User: The target is a DUF4286 family protein, and its site poses a mixed chemical problem: a strand edge with backbone groups to pair, beside a nonpolar surface bordered by charges. How does this 94-residue minibinder meet it?

Target: MVVNTTFHVEQSIEQEFIDWIRSDYISEAVTKAHLHTPLFMRILTPMEGGTGYAVQLQAQSKAHVEEWLEAIQPRLLSAMAQKWGKKVMFFTTVMEKVK

Starting binder: MRVLVRLDANGESVSYEIDLDGDPEETREKIYNKFEEVFEKGAIKYVRRYFDDDDDDDDEEEARRLIKIFHELFEVVVEIITYVLSEFEDLDFQ

A model of the two together, with the target as the first chain:
């Protein structure tokens, strides 16, 4: 399964955001949600007011994705919203093969 | 191959089961059309979180700015989904 979260980040907090993704967000995704193969990408398409970023993660099971989406990611995104408010926006997508 | 694609946008959710045997550009268009409404509802819900009470004219202009940014982000999200789907067989060789 693939879980992708795409962010828009205002320029004023961009470096702090990058640091947080590397130190906190990806670390918890891997160590606590058991997701793997993290990919952190900057989106080169110009956007108004900031820069796009994506964090892509793979999961071995649906249970790992559910733990991420229902427990761990919501806490991380809440902390992000408390720190930066409307300066960071995001959407999450999940893709899985249908047998 | 069939893939279930799910979009979560600020409490709004939609799933779409798609067949990967088709043309990549046709796949992109189907995803865009399927997800556009839920994406817009999620963006509106996000903006209302910050401008819920009787806001001045500056807040209205800021809300429109945020909505514009969400639309740009949606187009990127569709591109990322399309790219991931094009690589999906390589990710799942089992």
């Amino acid at each position: 399964m693939v879980v992708n979260t795409t962010f828009h980040v205002e320029q004023s907090i961009e470096q702090e955001f990058i640091d947080w993704i590397r130190s906190d967000y990806i670390s918890e995704a891997v160590t606590k949600a058991h997701l793997h193969t993290p990919l952190f990408m900057r989106i080169l398409t110009p956007m108004e007011g900031g820069t796009g970023y994506a964090v892509q993660l793979q999961a071995q099971s649906k249970a790992h994705v559910e733990e991420w989406l229902e427990a761990i990611q919501p806490r991380l995104l809440s902390a992000m919203a408390q720190k930066w408010g409307k300066k960071v926006m995001f959407f999450t997508t999940v893709m899985e093969k249908v047998k | 191959m069939r893939v279930l694609v799910r979009l979560d946008a600020n409490g709004e959710s939609v799933s779409y089961e798609i067949d990967l045997d088709g043309d990549p550009e046709e796949t992109r268009e189907k995803i865009y059309n399927k997800f556009e409404e839920v994406f817009e509802k999620g963006a509106i819900k996000y903006v209302r979180r910050y401008f819920d009470d009787d806001d001045d004219d500056d807040d209205e202009e800021e809300a429109r700015r945020l909505i514009k940014i969400f639309h740009e982000l949606f187009e990127v999200v569709v591109e990322i989904i399309t790219y991931v789907l094009s690589e999906f067989e390589d990710l799942d060789f089992q």

Advisor: The structures and outcomes here are all computed, with each effect drawn from comparing predicted interfaces rather than from measurement. The binder's first strand pairs its R2, L4, R6 and D8 backbones with target V98, E96, V94 and T92. Its second helix covers target M89, F91 and M95, and forms salt bridges with target E10 and E48.

User: Would ordering N10V/V77L give me a better binder?

Advisor: No, a far worse one is predicted. Binder V77 sat against target T6 and F91, N10 was peripheral, and the mutant has no reliable placement. The longer leucine may crowd the sheet.

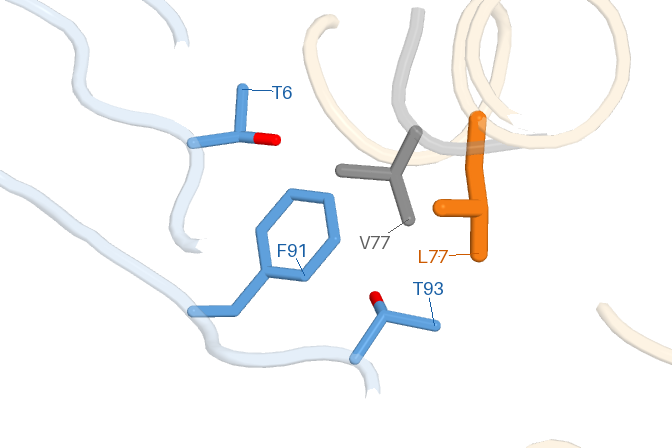
V77L, old side chain gray and new orange, with target T6, F91 and T93 in blue. Throughout, dashed lines are the polar contacts of just the one model drawn; a bond that most other predictions lack is treated as absent in the text.

User: Would L66F/I81W/F88L bind better or worse than the running best?

Advisor: Far worse, by prediction. These helix residues met target M89, T93 and M95 respectively, and no convincing complex remains. Added bulk or the lost ring could be responsible.

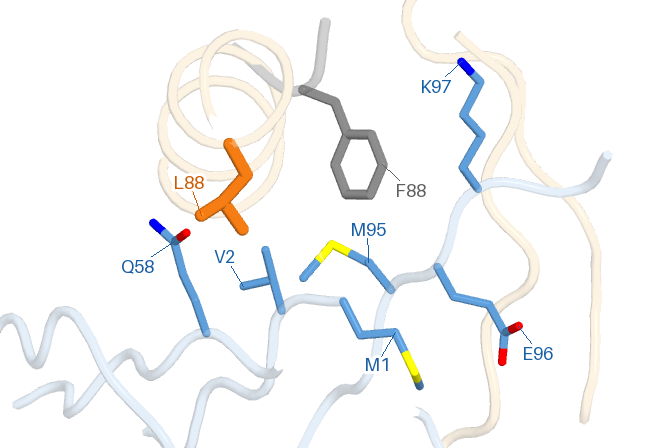
F88L laid onto the earlier pose, with target V2, M95 and K97.

User: True or false: A9G/L73Y weakens binding.

Advisor: True, and greatly, in the model. Binder A9 touched target F91, while L73 nestled among target T6, H8, M47 and F91. Docking becomes uncertain, perhaps because glycine loosens the strand or tyrosine fits poorly.

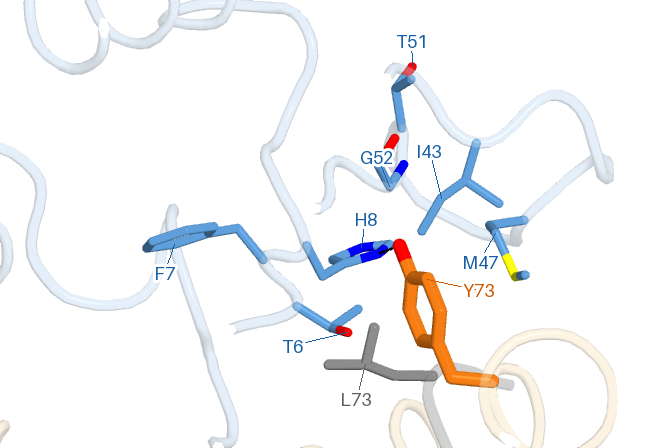
L73Y with target T6, H8 and M47.

User: Is L73A/F88M likely to reinforce the interaction?

Advisor: No, it is predicted to undermine it badly. Alanine keeps only target M47 of leucine's partners, methionine leaves target M95 and K97, and the binder shifts. Both probably fill their sites less well.

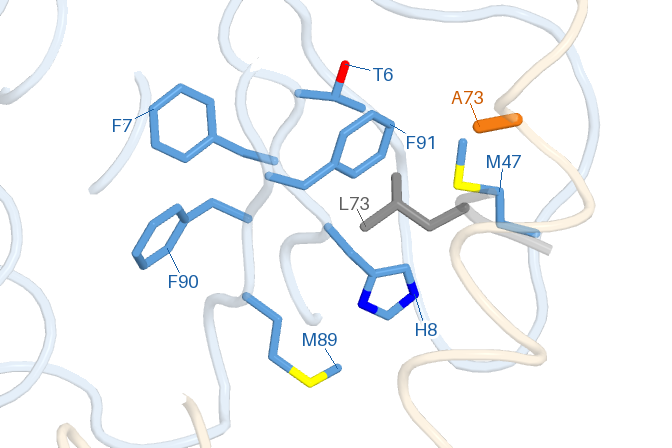
L73A with target H8, M47 and F91.

User: Is binding increased, decreased or unchanged by L4K/K68R?

Advisor: Predicted binding is increased, making this the running best. Binder K4 keeps the backbone bond to target E96, and R68 the salt bridge to target E48. Lysine may suit the acidic neighbor better than leucine, though neither mutation is tested alone.

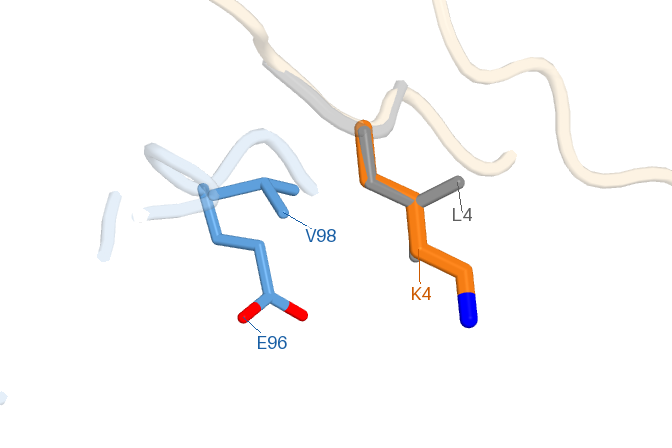
L4K with target E96 and V98.

User: Would ordering V3Y/A9F/E87R improve on what I have now?

Advisor: Yes, a better binder is predicted, and all three carry forward. Binder Y3 rests on target K97, which valine only grazed, F9 puts a ring against target F91, and position 87 still has no lasting contact. The larger aromatic surfaces plausibly help.

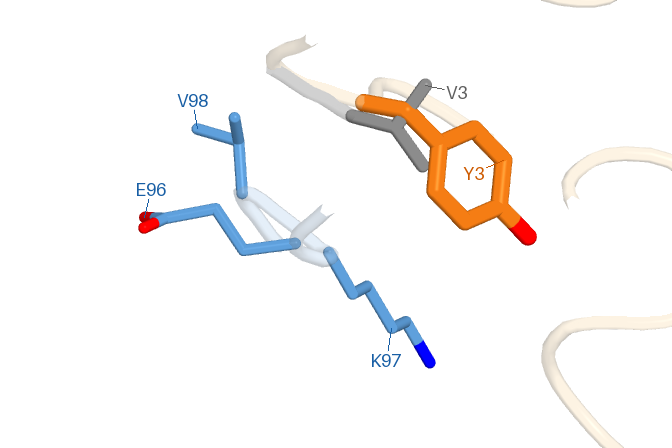
V3Y with target E96, K97 and V98.

User: Would R2M/R68P bind better or worse?

Advisor: Much worse, the model suggests, with no dependable pose. The binder loses arginines that lay against target V98 and paired with target E48, and proline probably disrupts the helix.

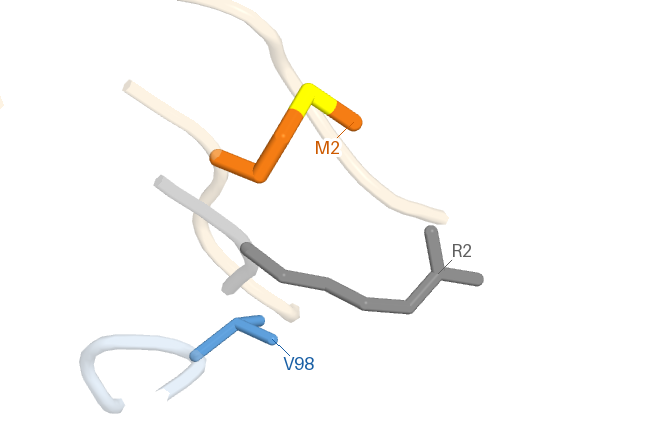
R2M with target V98.

User: True or false: F70L/F93H makes a weaker binder.

Advisor: False; predicted binding barely shifts, and neither is kept. Binder L70 holds target M89 but releases F91, suggesting the ring at 70 is dispensable. Binder position 93 makes no stable contact either way.

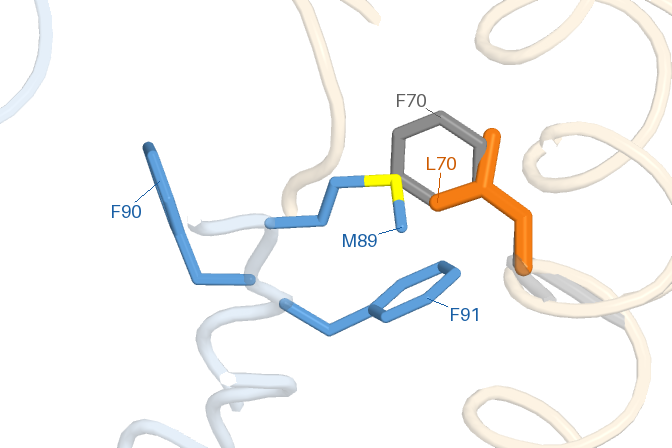
F70L with target M89, F90 and F91.

User: Is R6M/F9M likely to strengthen the interaction?

Advisor: No, it is expected to weaken it. Binder M6 keeps its backbone bond to target V94 and adds packing there, while M9 still meets target F91. Losing the ring or the charge may matter, but the contacts don't settle it.

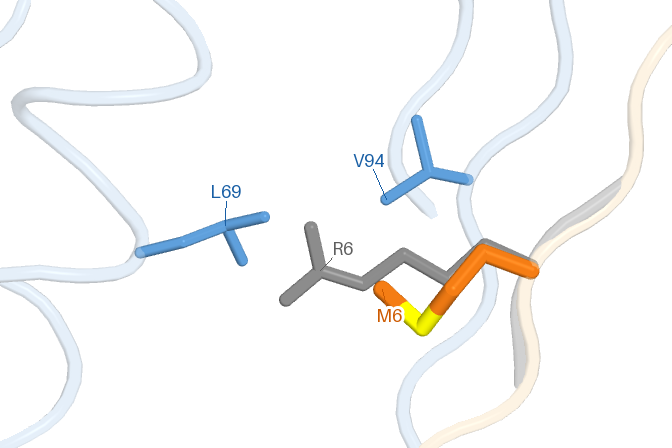
R6M with target L69 and V94.

User: Classify the effect of D8S/I80V/V84I on binding.

Advisor: Sharply decreased, as modelled. Binder S8 still pairs with target T92, position 80 stays marginal, and I84 adds target N4. Binder I81 loses target M95, so extra bulk at 84 might disturb the helix's fit.

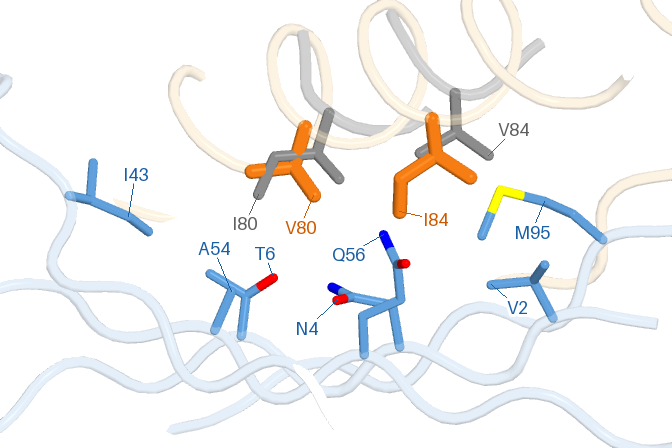
V84I and I80V with target N4, T6, I43 and M95.

User: Would I get a better binder by ordering L85Q/E89P?

Advisor: No, a much worse one is expected. Polar glutamine gives up leucine's contact with target M95, while proline removes a salt bridge to target K97 and may distort the helix end.

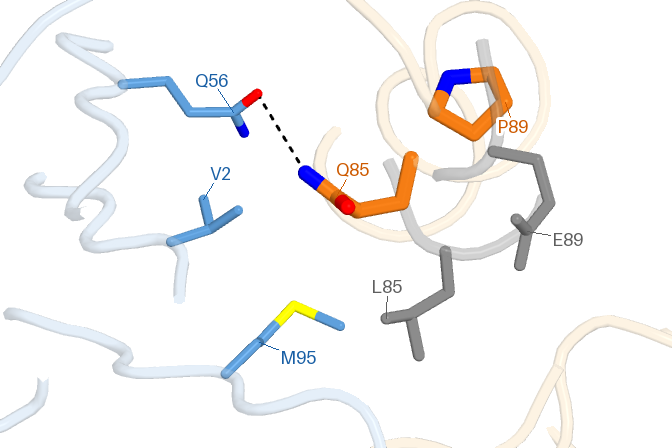
L85Q and E89P, the old binder laid onto the new pose, with target V2, Q56 and M95.

User: Would E17D/E62A bind better or worse than the running best?

Advisor: Far worse, in the prediction. Binder E17 only brushed target V98, but E62 formed a salt bridge with target K86, and neither replacement holds a contact. Binder Y46 and L66 also stop packing against that lysine, so the bridge may position it.

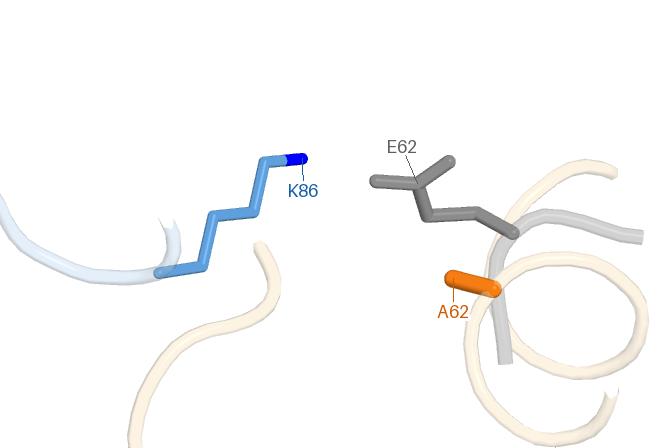
E62A with target K86.

User: True or false: M1L/V5L weakens binding.

Advisor: True, predicted binding falls steeply. Binder position 1 still skims target K97, and position 5 still meets target M95. These similar contacts leave so large a loss unexplained.

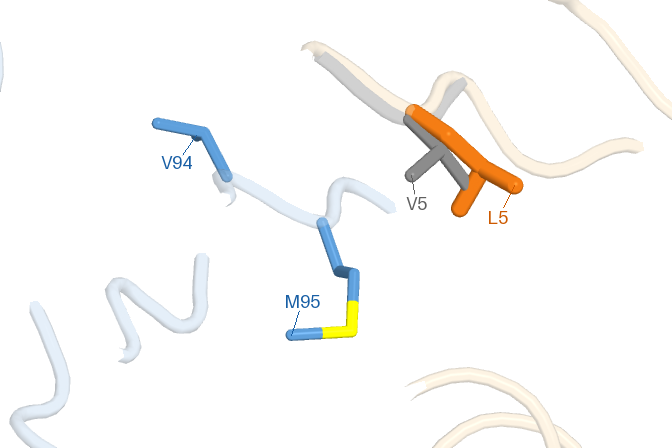
V5L with target V94 and M95.

User: Is the interaction likely to be reinforced by R2K/D8S/F88L?

Advisor: No, the model has it severely undermined. Both strand positions keep their backbone bonds, but binder L88 retains only target V2, losing M95, E96 and K97. Leucine seems too small to span that surface.

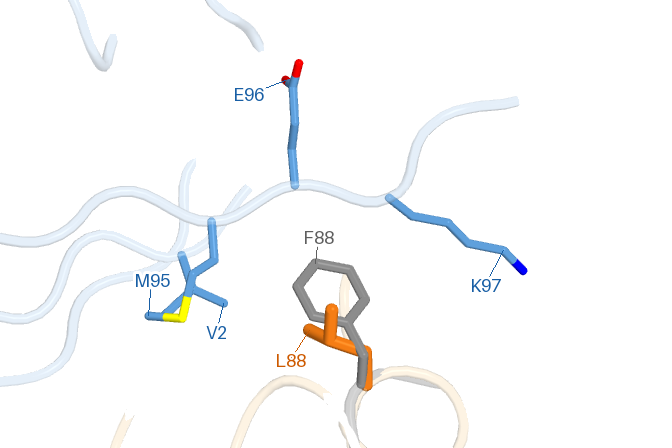
F88L with target V2, M95, E96 and K97.

User: How would you classify the effect of I69R/L85M?

Advisor: Computed binding is greatly decreased. Binder R69 gains a hydrogen bond to target H8 and a salt bridge to target E10, but loses isoleucine's packing against target E48; binder M85 still touches target M95. The polar gains may not repay the cost of partly burying a charge.

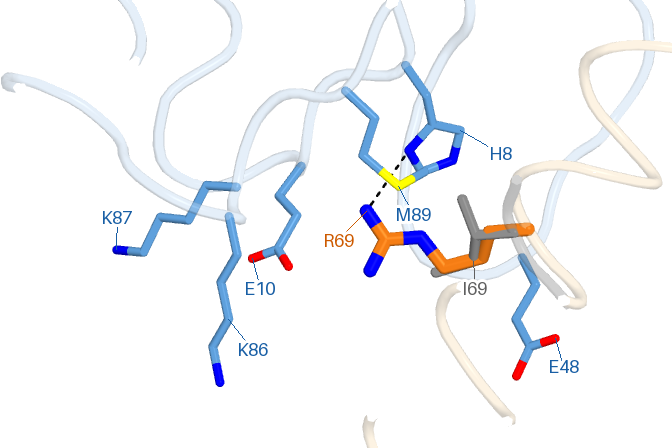
I69R with target H8, E10, E48 and M89.

User: Would ordering R2K/L7T/F70A give me a better binder?

Advisor: No, an equivalent one is predicted, so the running best stands. Binder K2 preserves the contacts with target V98, while T7 and A70 both let go of target F91. Binder F35 now reaches that ring, perhaps compensating.

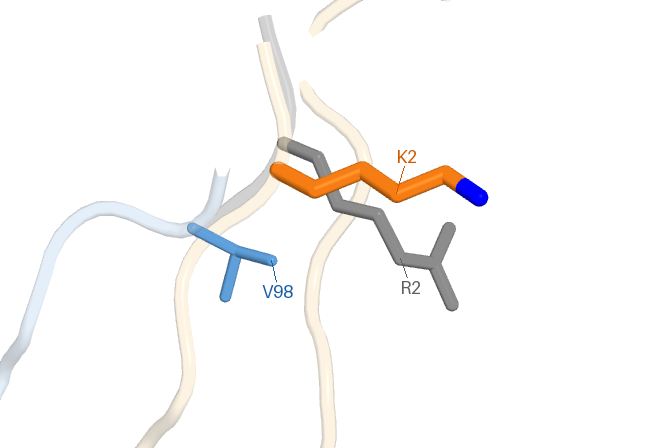
R2K with target V98.

User: Would the Y3D/I81L mutant bind better or worse?

Advisor: Far worse, by prediction, and it cannot be placed reliably. Binder Y3 lay on target K97, and I81 on target T93 and M95. Aspartate lacks tyrosine's broad surface, and leucine's different branching may fit poorly.

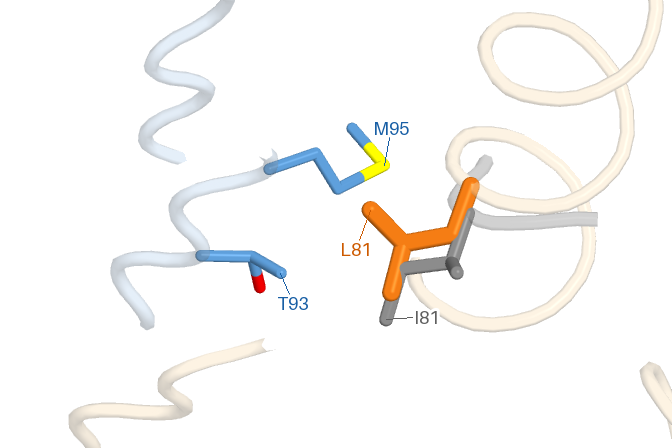
I81L with target T93 and M95.

User: True or false: Y3V/F88L makes a weaker binder.

Advisor: True, much weaker in the model. Both smaller side chains merely graze target K97, and binder E89 loses its salt bridge to it. The two rings may help hold that lysine in place.

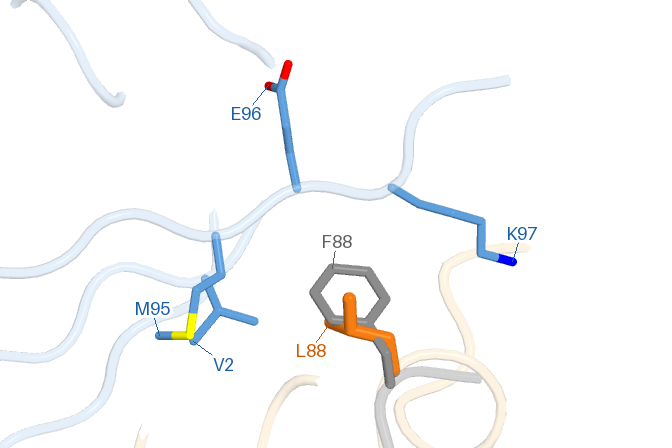
F88L with target V2, M95, E96 and K97.

User: Is F39N/F70A likely to reinforce the interaction?

Advisor: Yes, it is predicted to, and both are kept. Binder N39 still touches target F91, while A70 keeps only target M89. Binder F9 now also reaches target M89 and F90, and binder Y46 hydrogen-bonds to the target V88 backbone. Removing bulk may let these neighbors settle, though F70A brought no net gain alongside R2K/L7T.

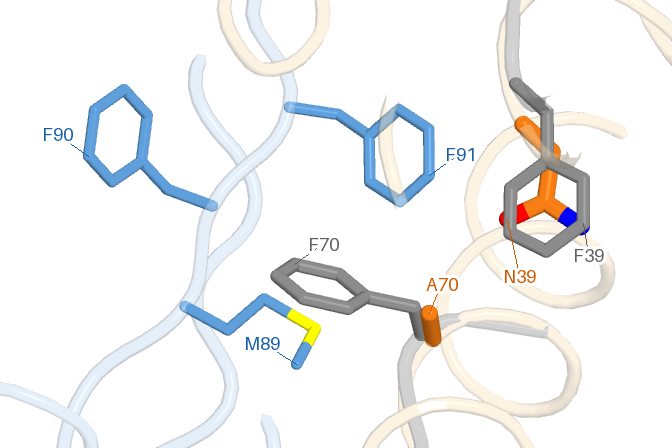
F70A and F39N with target M89, F90 and F91.

User: Which design comes out best overall?

Advisor: The one carrying V3Y/L4K/A9F/F39N/K68R/F70A/E87R. It is predicted to bind far better than the start, with a confidently modelled interface.

Its sequence: MRYKVRLDFNGESVSYEIDLDGDPEETREKIYNKFEEVNEKGAIKYVRRYFDDDDDDDDEEEARRLIRIAHELFEVVVEIITYVLSRFEDLDFQ

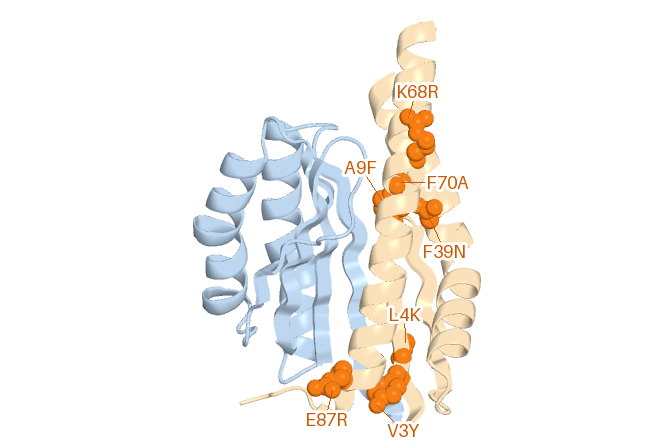
The whole final complex, target pale blue and binder pale orange, with side chains that differ from the start as orange spheres.

User: What does this target want from a binder?

Advisor: The predictions favor a strand paired through binder positions 2, 4, 6 and 8, with aromatics at 3 and 9 facing target K97 and F91. Along the binder helix, they favor aliphatic I69, L73, V77, I81 and L85 on the target sheet, and F88 spanning target V2, M95 and K97. At the rim they favor complementary charges: binder E62, R65, R68 and E89 opposite target K86, E10, E48 and K97. Binder positions 39 and 70 can be smaller than phenylalanine.

Because the mutations came in groups, these individual preferences are inferences. The predictions argue against prolines in the binder helix, extra bulk at 77 or 81, resizing 73, a charge at 69, and losing the ring at 88.